# Nanobody variants against endoribonuclease YbeY

Target, YbeY: MSFFIEKEVECNFNFDYEKVAEAVVSASLEHENFPYEAEVNLTLTDNEGIHAINKEYRQIDRPTDVLSFPMLSYETPGDFSFLSDENEDDFNPDTGEVMLGDIIISVDKVKEQAVEYGHSEKREFAFLITHSMLHLFGYDHMEADEAAVMEEHQRKILDALGITR

Starting nanobody: QVQLQESGGGLVQAGDSLRLSCTTSGSTVRFRSVGWFRQAPGEEREFGASIITKLYIKYADSVKGRFTISRDNAKNTVYLQMNSLKAEDTAVYYCAATRSFVVRNLELFRYWGQGTQVTVSS

Backbone model:
């Protein structure tokens, strides 16, 4: 696994956020039984930075907490049978890893939502990464049944890490 | 096969302006980030500027306020407008692109042009 964190702002968290992020990404891959080594990129920005991306790519003119950009196209969430080591477009040619996608998080939103929801910054940060990883695996939450499936996966991943409310 | 082609380099005087272009061609690869890196003789390749969206642009401190990056998606072209050029801006300028939302990490830019020489005489 290759996990990259790009910090575009100061990250004044009171926990080892790089270690937490790597643990959540790894646990998410294990939970889904992902069949290849994966590449994941995390960008930490602020409300201004994520606002610019949300406006351009989602046509929503406001900040958000997380944006997820899957590189893979799924017919069924969590079904990786379409991947082949002969399909070079989905693999990094230097490492042989599957390029899973990008996670973009506003540090401002992590802090704001930790206060609003009454839990730690660590829990909020881990939750947003877990949520985004499920999007990178093709899950969505536009419908109630899809949301319930995602929530159950998120709970299991966070429980496996001992990251609870 | 994706190709990035830089153009617009050359020899200029200190204080002059120069505009570099980078045109992508090949497959239908969609780049989330495109940027400019530069390498002076005997130096490591360094970040200059990158663009993800017209509202998400980053510059190295050494060029901030003098260089402007822009993107024309209809032409598959990224531009670097370099104003108030200095001798220290002398370098080979490389266009780079990635399918990830990367700002400046050179290791994550997967596609590179051949480079264009910019020489600024005093």
């Amino acid at each position: 696994m290759s996990f990259f964190i790009e910090k575009e702002v100061e990250c004044n968290f009171n926990f080892d956020y790089e270690k937490v992020a790597e643990a959540v990404v790894s646990a998410s891959l294990e939970h889904e039984n992902f069949p290849y080594e994966a590449e994941v990129n995390l960008t930490l920005t602020d409300n201004e930075g994520i606002h610019a991306i949300n406006k351009e790519y989602r046509q929503i003119d406001r900040p958000t907490d997380v944006l997820s950009f899957p590189m893979l196209s799924y017919e069924t969430p969590g079904d990786f049978s379409f991947l082949s080591d002969e399909n070079e477009d989905d693999f990094n040619p230097d490492t042989g890893e599957v390029m899973l996608g990008d996670i973009i998080i506003s540090v401002d939103k992590v802090k704001e939502q930790a206060v609003e929801y009454g839990h730690s910054e660590k829990r909020e940060f881990a939750f947003l990464i877990t949520h985004s990883m499920l999007h990178l695996f093709g899950y969505d939450h536009m419908e109630a049944d899809e949301a319930a499936v995602m929530e159950e996966h998120q709970r299991k991943i966070l429980d496996a890490l001992g990251i609870t409310r | 096969q994706v190709q990035l082609q830089e153009s617009g380099g050359g020899l200029v005087q200190a204080g002059d302006s120069l505009r570099l272009s980078c045109t992508t061609s090949g497959s239908t690869v969609r780049f989330r980030s495109v940027g400019w890196f530069r390498q002076a003789p005997g130096e490591e390749r360094e970040f200059g500027a990158s663009i993800i969206t017209k509202l998400y642009i980053k510059y190295a401190d050494s060029v901030k306020g003098r260089f402007t990056i822009s993107r024309d998606n209809a032409k598959n072209t990224v531009y670097l407008q370099m104003n108030s050029l200095k001798a220290e801006d002398t370098a080979v300028y490389y266009c780079a692109a990635t399918r990830s939302f990367v700002v400046r990490n050179l290791e994550l830019f997967r596609y590179w042009g051949q480079g264009t020489q910019v020489t600024v005489s005093s």

The site on YbeY combined strand residues (Phe4, Glu6, Glu39, Asn41, Phe69, Asp102, Ile104), a helix face from Gly49 to Tyr57, and loop residues such as Glu8. The nanobody's CDR2 loop met the helix, while CDR3 lay along the strands. Residues are numbered sequentially along each chain, with no antibody scheme.

All structures and outcomes here were computed, not measured. Each round altered the running best, initially the starting nanobody, and was compared with it.

## The helix face and Phe69

Round 1 made the substitution Y56L in CDR2, where the tyrosine had rested on target Gly49, Ala52 and Ile53. Predicted affinity fell. The variant could not be placed reliably, but leucine may cover the helix less well than a broad aromatic ring.

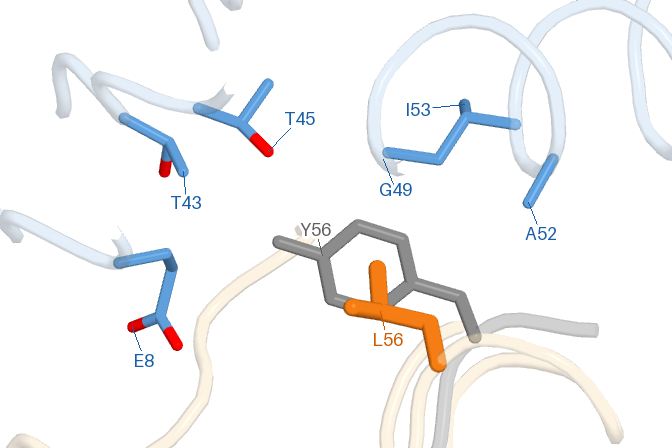
Y56L, with the old side chain gray, the new one orange, and target residues including Gly49, Ala52 and Ile53 blue. Each close-up shows one of several predicted models, with close polar atoms joined by dashes; the text counts only contacts that most of the models share.

Round 2 paired R32P in CDR1 with N105G in CDR3. The arginine had touched target Phe69, and the asparagine had made a backbone hydrogen bond to target Glu6. The pair ranked worse. No dependable pose emerged; proline restricts a backbone and glycine loosens it, so either could have disturbed its loop.

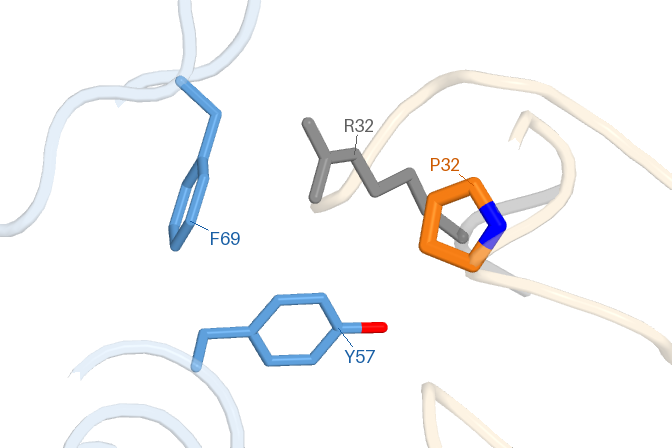
R32P, overlaid on the earlier pose, near target Tyr57 and Phe69.

## CDR3 and the strands

Round 3 tried V103E, replacing a valine that lay against target Glu6 and Glu8 and bonded to Glu6 through the backbone. The variant was predicted to bind more weakly. Its placement was uncertain, though repulsion from those two glutamates is a plausible cause.

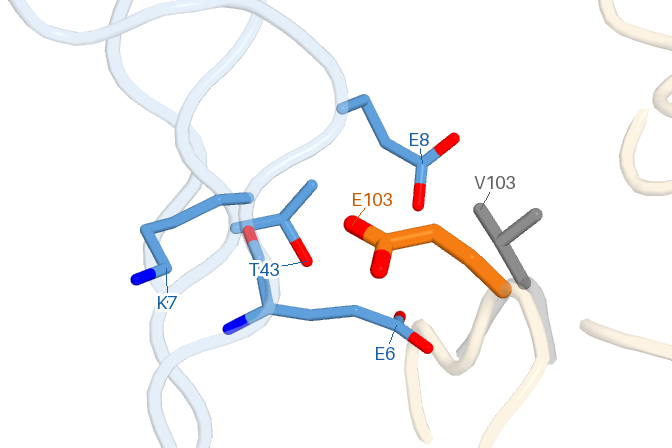
V103E, overlaid on the earlier pose, near target Glu6 and Glu8.

Round 4 combined K54E in CDR2 with V102L in CDR3. The lysine had only grazed target Glu56, as the valine had Glu6 and Asn41. Predicted affinity rose, and this became the running best. Binder Glu54 held no steady contact, but Leu102 packed against target Glu6 and Asn41, and binder Ile52 reached target Tyr57. Fuller packing may have helped, although neither substitution was tested alone.

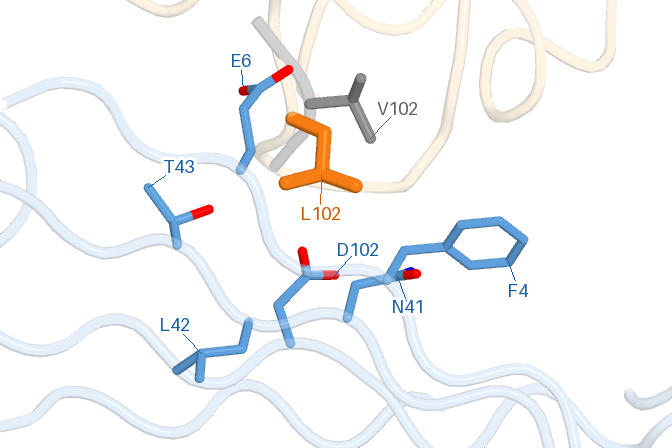
V102L beside target Phe4, Glu6, Asn41 and Thr43.

Round 5 introduced S100L and F101G. The serine had hydrogen-bonded to target Asn41 and Asp102; the phenylalanine had sat among target Tyr57, Phe69, Asp102 and Ile104, with a backbone bond to Asp102. The variant ranked far worse. It gave no trustworthy pose. Removing the ring probably emptied a largely hydrophobic pocket, though losing the serine hydroxyl could also have mattered.

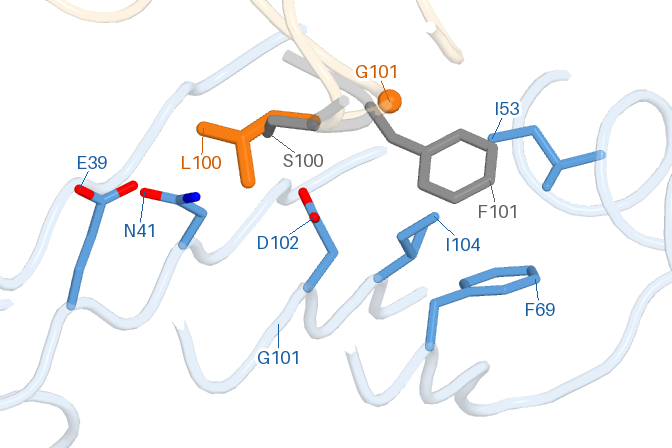
F101G and S100L, overlaid on the earlier pose, near target Asn41, Phe69, Asp102 and Ile104.

In round 6, S100F replaced the same hydrogen-bonding serine, while L108V shortened a side chain resting on target Phe4. Predicted affinity fell. Binder Phe100 spread over target Glu39, Asn41, Met71, Met99, Gly101 and Asp102, and the valine still reached Phe4, but binder Asn105 lost its backbone bond to target Glu6. The added packing may have been a poor exchange for the serine's polar bonds, or the smaller valine may have contributed.

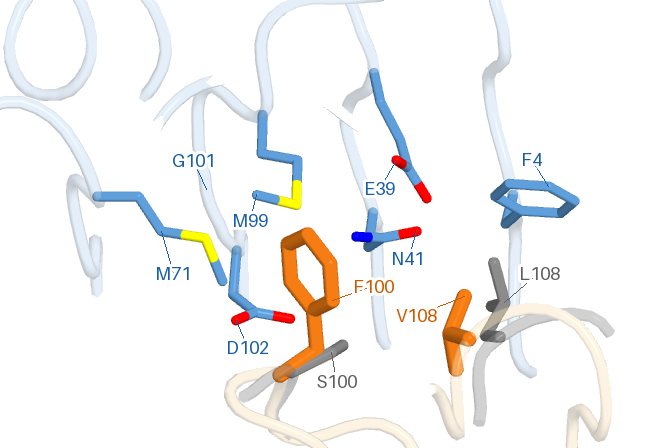
S100F and L108V with target Phe4, Asn41, Met71 and Asp102.

Round 7 enlarged two residues with F101W and V103I. The phenylalanine had occupied the pocket by target Tyr57 and Phe69, and the valine had made a backbone bond to target Glu6. This design was predicted to bind far more weakly. Its contacts could not be established. Tryptophan may be too bulky for the pocket, but its effect was not separated from the isoleucine's.

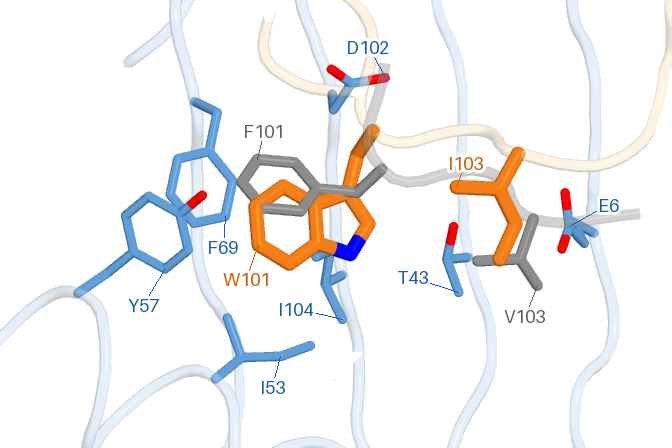
F101W and V103I with target Glu6, Tyr57, Phe69 and Ile104.

## Around target Glu6 and Glu8

Round 8 made K58R in CDR2 and L102I in CDR3. The lysine had formed a salt bridge with target Glu8, and the leucine had lain against target Glu6 and Asn41. Predicted affinity rose sharply, and both substitutions were carried forward. Binder Arg58 kept the bridge and also packed against Glu8, Ile102 retained the leucine's partners, and binder Ile52 left target Tyr57. Arginine's broad charged group may suit Glu8, and isoleucine may fit the strand surface better than leucine; their shares are unknown.

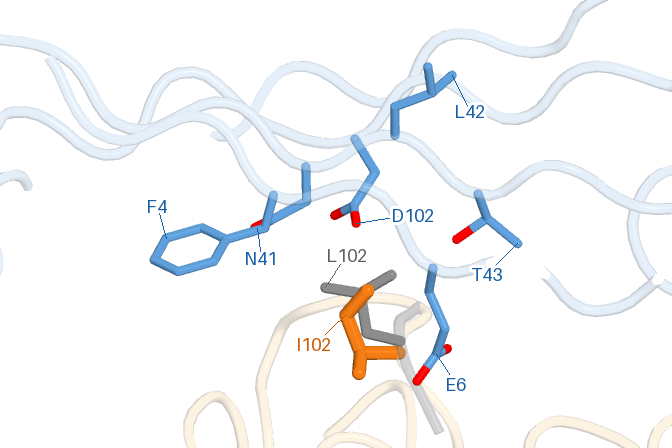
L102I beside target Glu6, Asn41 and Thr43.

Round 9 tested R104G, removing a CDR3 arginine that had a salt bridge to target Glu8 and a backbone bond to Glu6. It ranked far worse. The backbone bond survived without the bridge. Binder Tyr56 traded target Ala52 for Glu8, and binder Phe101 gained a backbone bond to target Thr43. Glycine probably loosened the loop while removing positive charge from an acidic neighborhood.

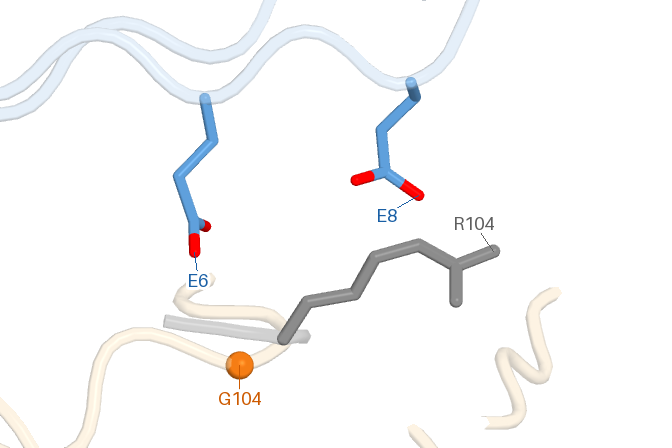
R104G with target Glu6 and Glu8.

Round 10 repeated R104G and added Y56F, taking the hydroxyl from the ring on target Gly49, Ala52 and Ile53. Predicted affinity fell steeply. Binder Phe56 touched target Glu8, Thr45, Gly49 and Ile53, while binder Val103 and Gly104 both lost their backbone bonds to target Glu6. New contacts, including a bridge from binder Arg58 to Glu6, evidently did not compensate. Since R104G alone had already been very costly, this said little about Y56F.

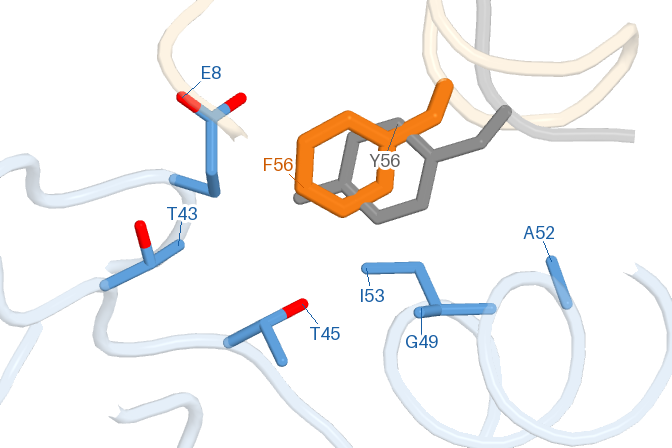
Y56F with target Glu8, Thr45, Gly49 and Ile53.

## CDR1 and CDR2

Round 11 made F31L, at a CDR1 position with no lasting target contact. The variant ranked better and became the running best. Binder Leu31 had no steady partner either, although Leu108 gained contact with target Asn41. The contacts do not readily explain the result; an indirect effect on loop shape is possible.

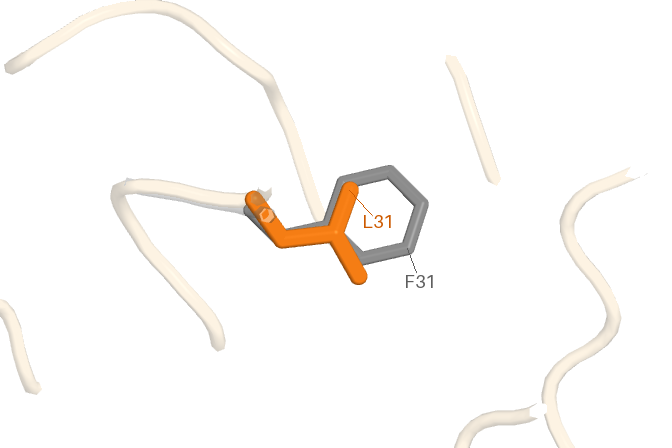
F31L, with no target residue near enough to be drawn.

Round 12 returned to the binder tyrosine on target Gly49, Ala52 and Ile53 with Y56R. Much weaker binding was predicted. The new arginine bridged to target Glu8 and kept only Ile53 on the helix, while binder Arg104 and framework Arg71 lost their bridges to target Glu8 and Glu56, respectively. It may have given up helix coverage only to compete for an acid that already had partners.

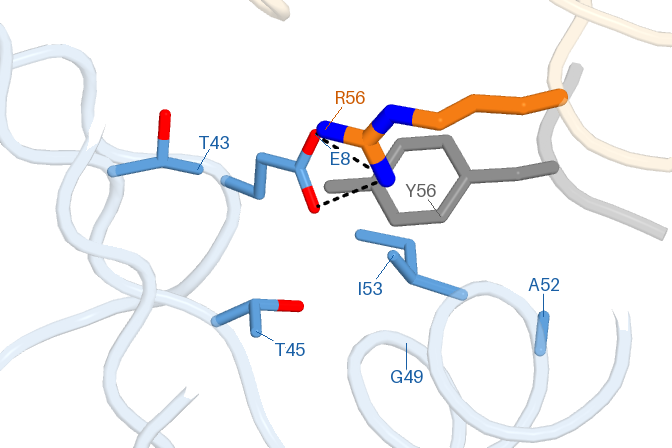
Y56R with target Glu8, Gly49, Ala52 and Ile53.

## Around target Glu39

Round 13 joined R32G to R110H. Binder Arg32 had leaned on target Tyr57, and Arg110 in CDR3 had formed a salt bridge with target Glu39. The combination ranked worse. The glycine scarcely reached Tyr57, and the histidine hydrogen-bonded to Glu39 and touched target Met99. CDR2 gained contacts, but binder Phe101 lost target Ile53. Either the reduced packing or the missing charge pair could account for the decline.

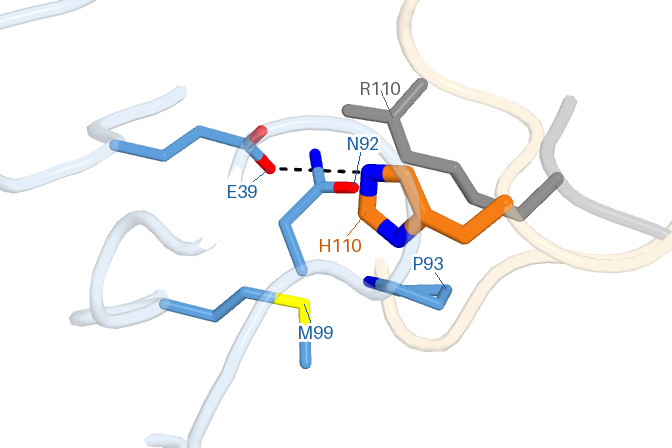
R110H with target Glu39, Asn92 and Met99.

Round 14 changed only the arginine paired with target Glu39, through R110K. Predicted affinity fell. Lysine preserved that bridge, yet binder Arg71 lost its bridge to target Glu56, and binder Ser100 its bond to target Asn41. Charge alone seemed insufficient here, and arginine's reach or shape may help seat the nanobody.

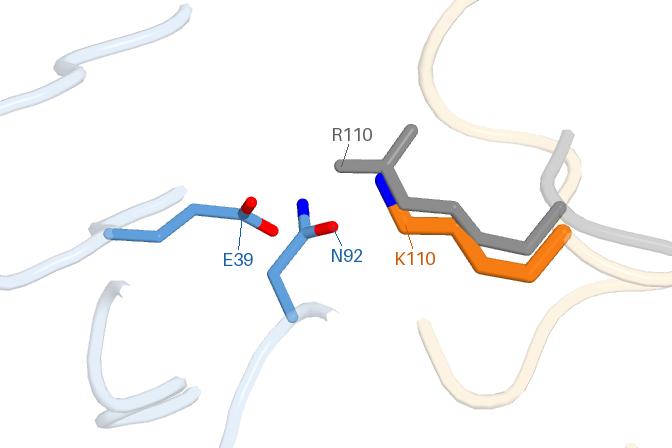
R110K with target Glu39 and Asn92.

## Across the strands and helix

Round 15 made I102T, where the isoleucine had been packed against target Glu6. The variant was predicted to bind more tightly and took over as the running best. Binder Thr102 hydrogen-bonded to Glu6. Binder Thr53, Glu107 and Leu108 gained contacts with target Ile53, Phe4 and Glu39, respectively, while binder Ser100 and Asn105 lost bonds to target Asn41 and Glu6. Threonine keeps a branched shape and adds a hydroxyl, which probably suits this polar patch.

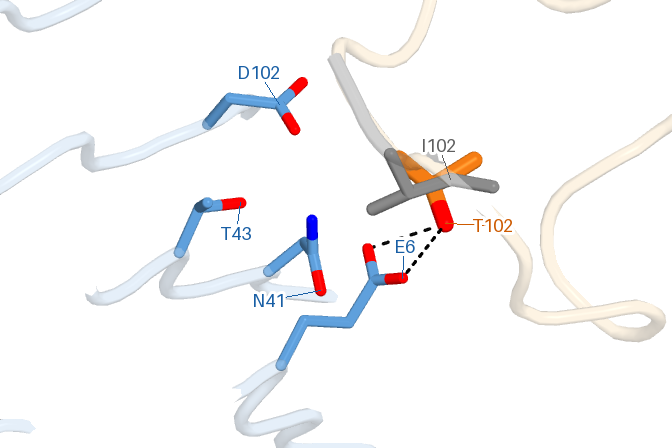
I102T beside target Glu6, Asn41, Thr43 and Asp102.

Round 16 combined R32W with L55D in CDR2. The arginine had rested on target Tyr57, and the leucine had just brushed target Ala52. The pair ranked far worse. Binder Trp32 touched target Tyr57 and Phe69, while Asp55 stayed at the fringe. Despite some gains elsewhere, binder Thr53, Arg71 and Ser100 lost their links to target Ile53, Glu56 and Asp102. The bulky ring may have shifted the loops, or another acid may have been unwelcome at this acidic site.

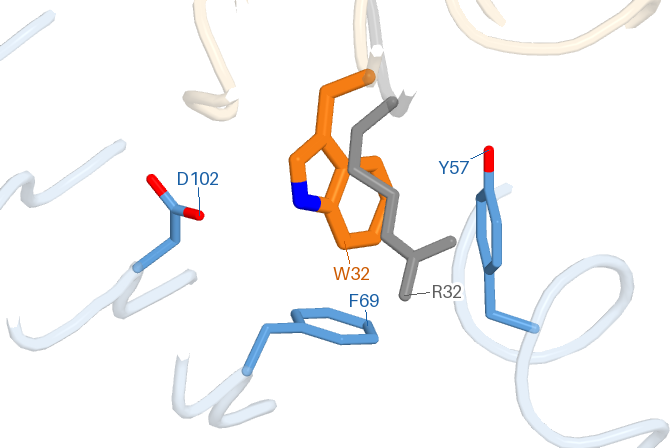
R32W with target Tyr57, Phe69 and Asp102.

Round 17 tried R104K, at the arginine that bridged to target Glu8 and made a backbone bond to Glu6. Predicted affinity was essentially unchanged, and the running best kept its arginine. Lysine retained the backbone bond but not the bridge. Set beside R104G, this suggested that a long, positive side chain mattered more than that particular salt bridge.

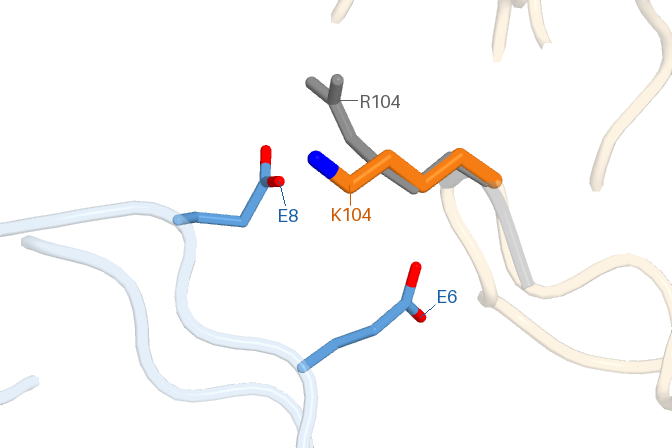
R104K with target Glu6 and Glu8.

Round 18 made Y56Q. By then the tyrosine hydrogen-bonded to target Thr45 as well as covering Gly49, Ala52 and Ile53. A large fall in predicted affinity followed. Glutamine kept only Ile53, which binder Thr53 no longer touched, although binder Leu55 settled against target Ala52. As with leucine and arginine, the likely shortcoming was the absence of a flat ring against the helix.

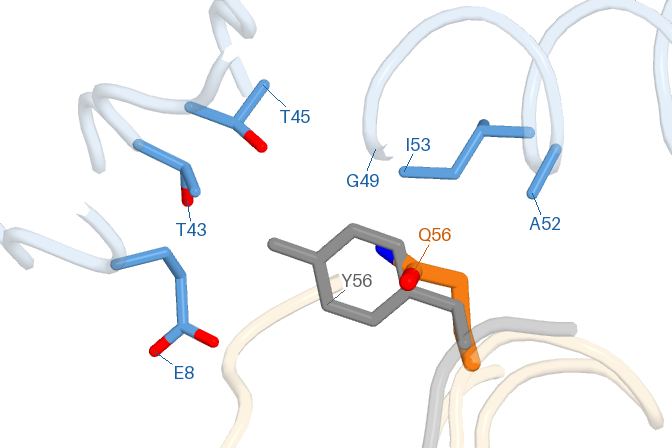
Y56Q with target Thr45, Gly49, Ala52 and Ile53.

## The whole interface

The best design overall came from round 15. It carried F31L, K54E, K58R and V102T relative to the starting nanobody, and ranked far better than that design, with a confidently predicted interface.

Final nanobody: QVQLQESGGGLVQAGDSLRLSCTTSGSTVRLRSVGWFRQAPGEEREFGASIITELYIRYADSVKGRFTISRDNAKNTVYLQMNSLKAEDTAVYYCAATRSFTVRNLELFRYWGQGTQVTVSS

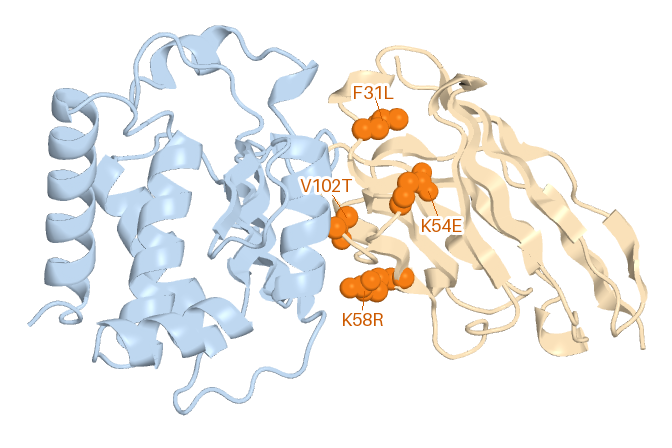
The final complex, with YbeY pale blue, the nanobody pale orange, and side chains that differ from the start as orange spheres.

The predictions favor a binder with two aromatic anchors: Tyr56 against the target helix, and Phe101 in the pocket lined by target Ile53, Tyr57, Phe69 and Ile104. Flanking that phenylalanine, they favor small hydroxyl side chains, with binder Ser100 bonding to target Asp102 and binder Thr102 to target Glu6. The backbone of binder Val103 and Arg104 also holds Glu6, and binder Leu108 covers target Phe4.

The target's acids appear to call for positive partners: arginine at binder position 58 for Glu8, at 71 for Glu56 and at 110 for Glu39, with arginine or lysine at 104. Away from direct contact, leucine is favored over phenylalanine at 31.

The predictions disfavor non-aromatic replacements at binder position 56, an acid at 103, glycine at 104 and lysine at 110. On the weaker evidence of paired substitutions, they also discourage large hydrophobic residues at 100, glycine or tryptophan at 101, and replacing Arg32.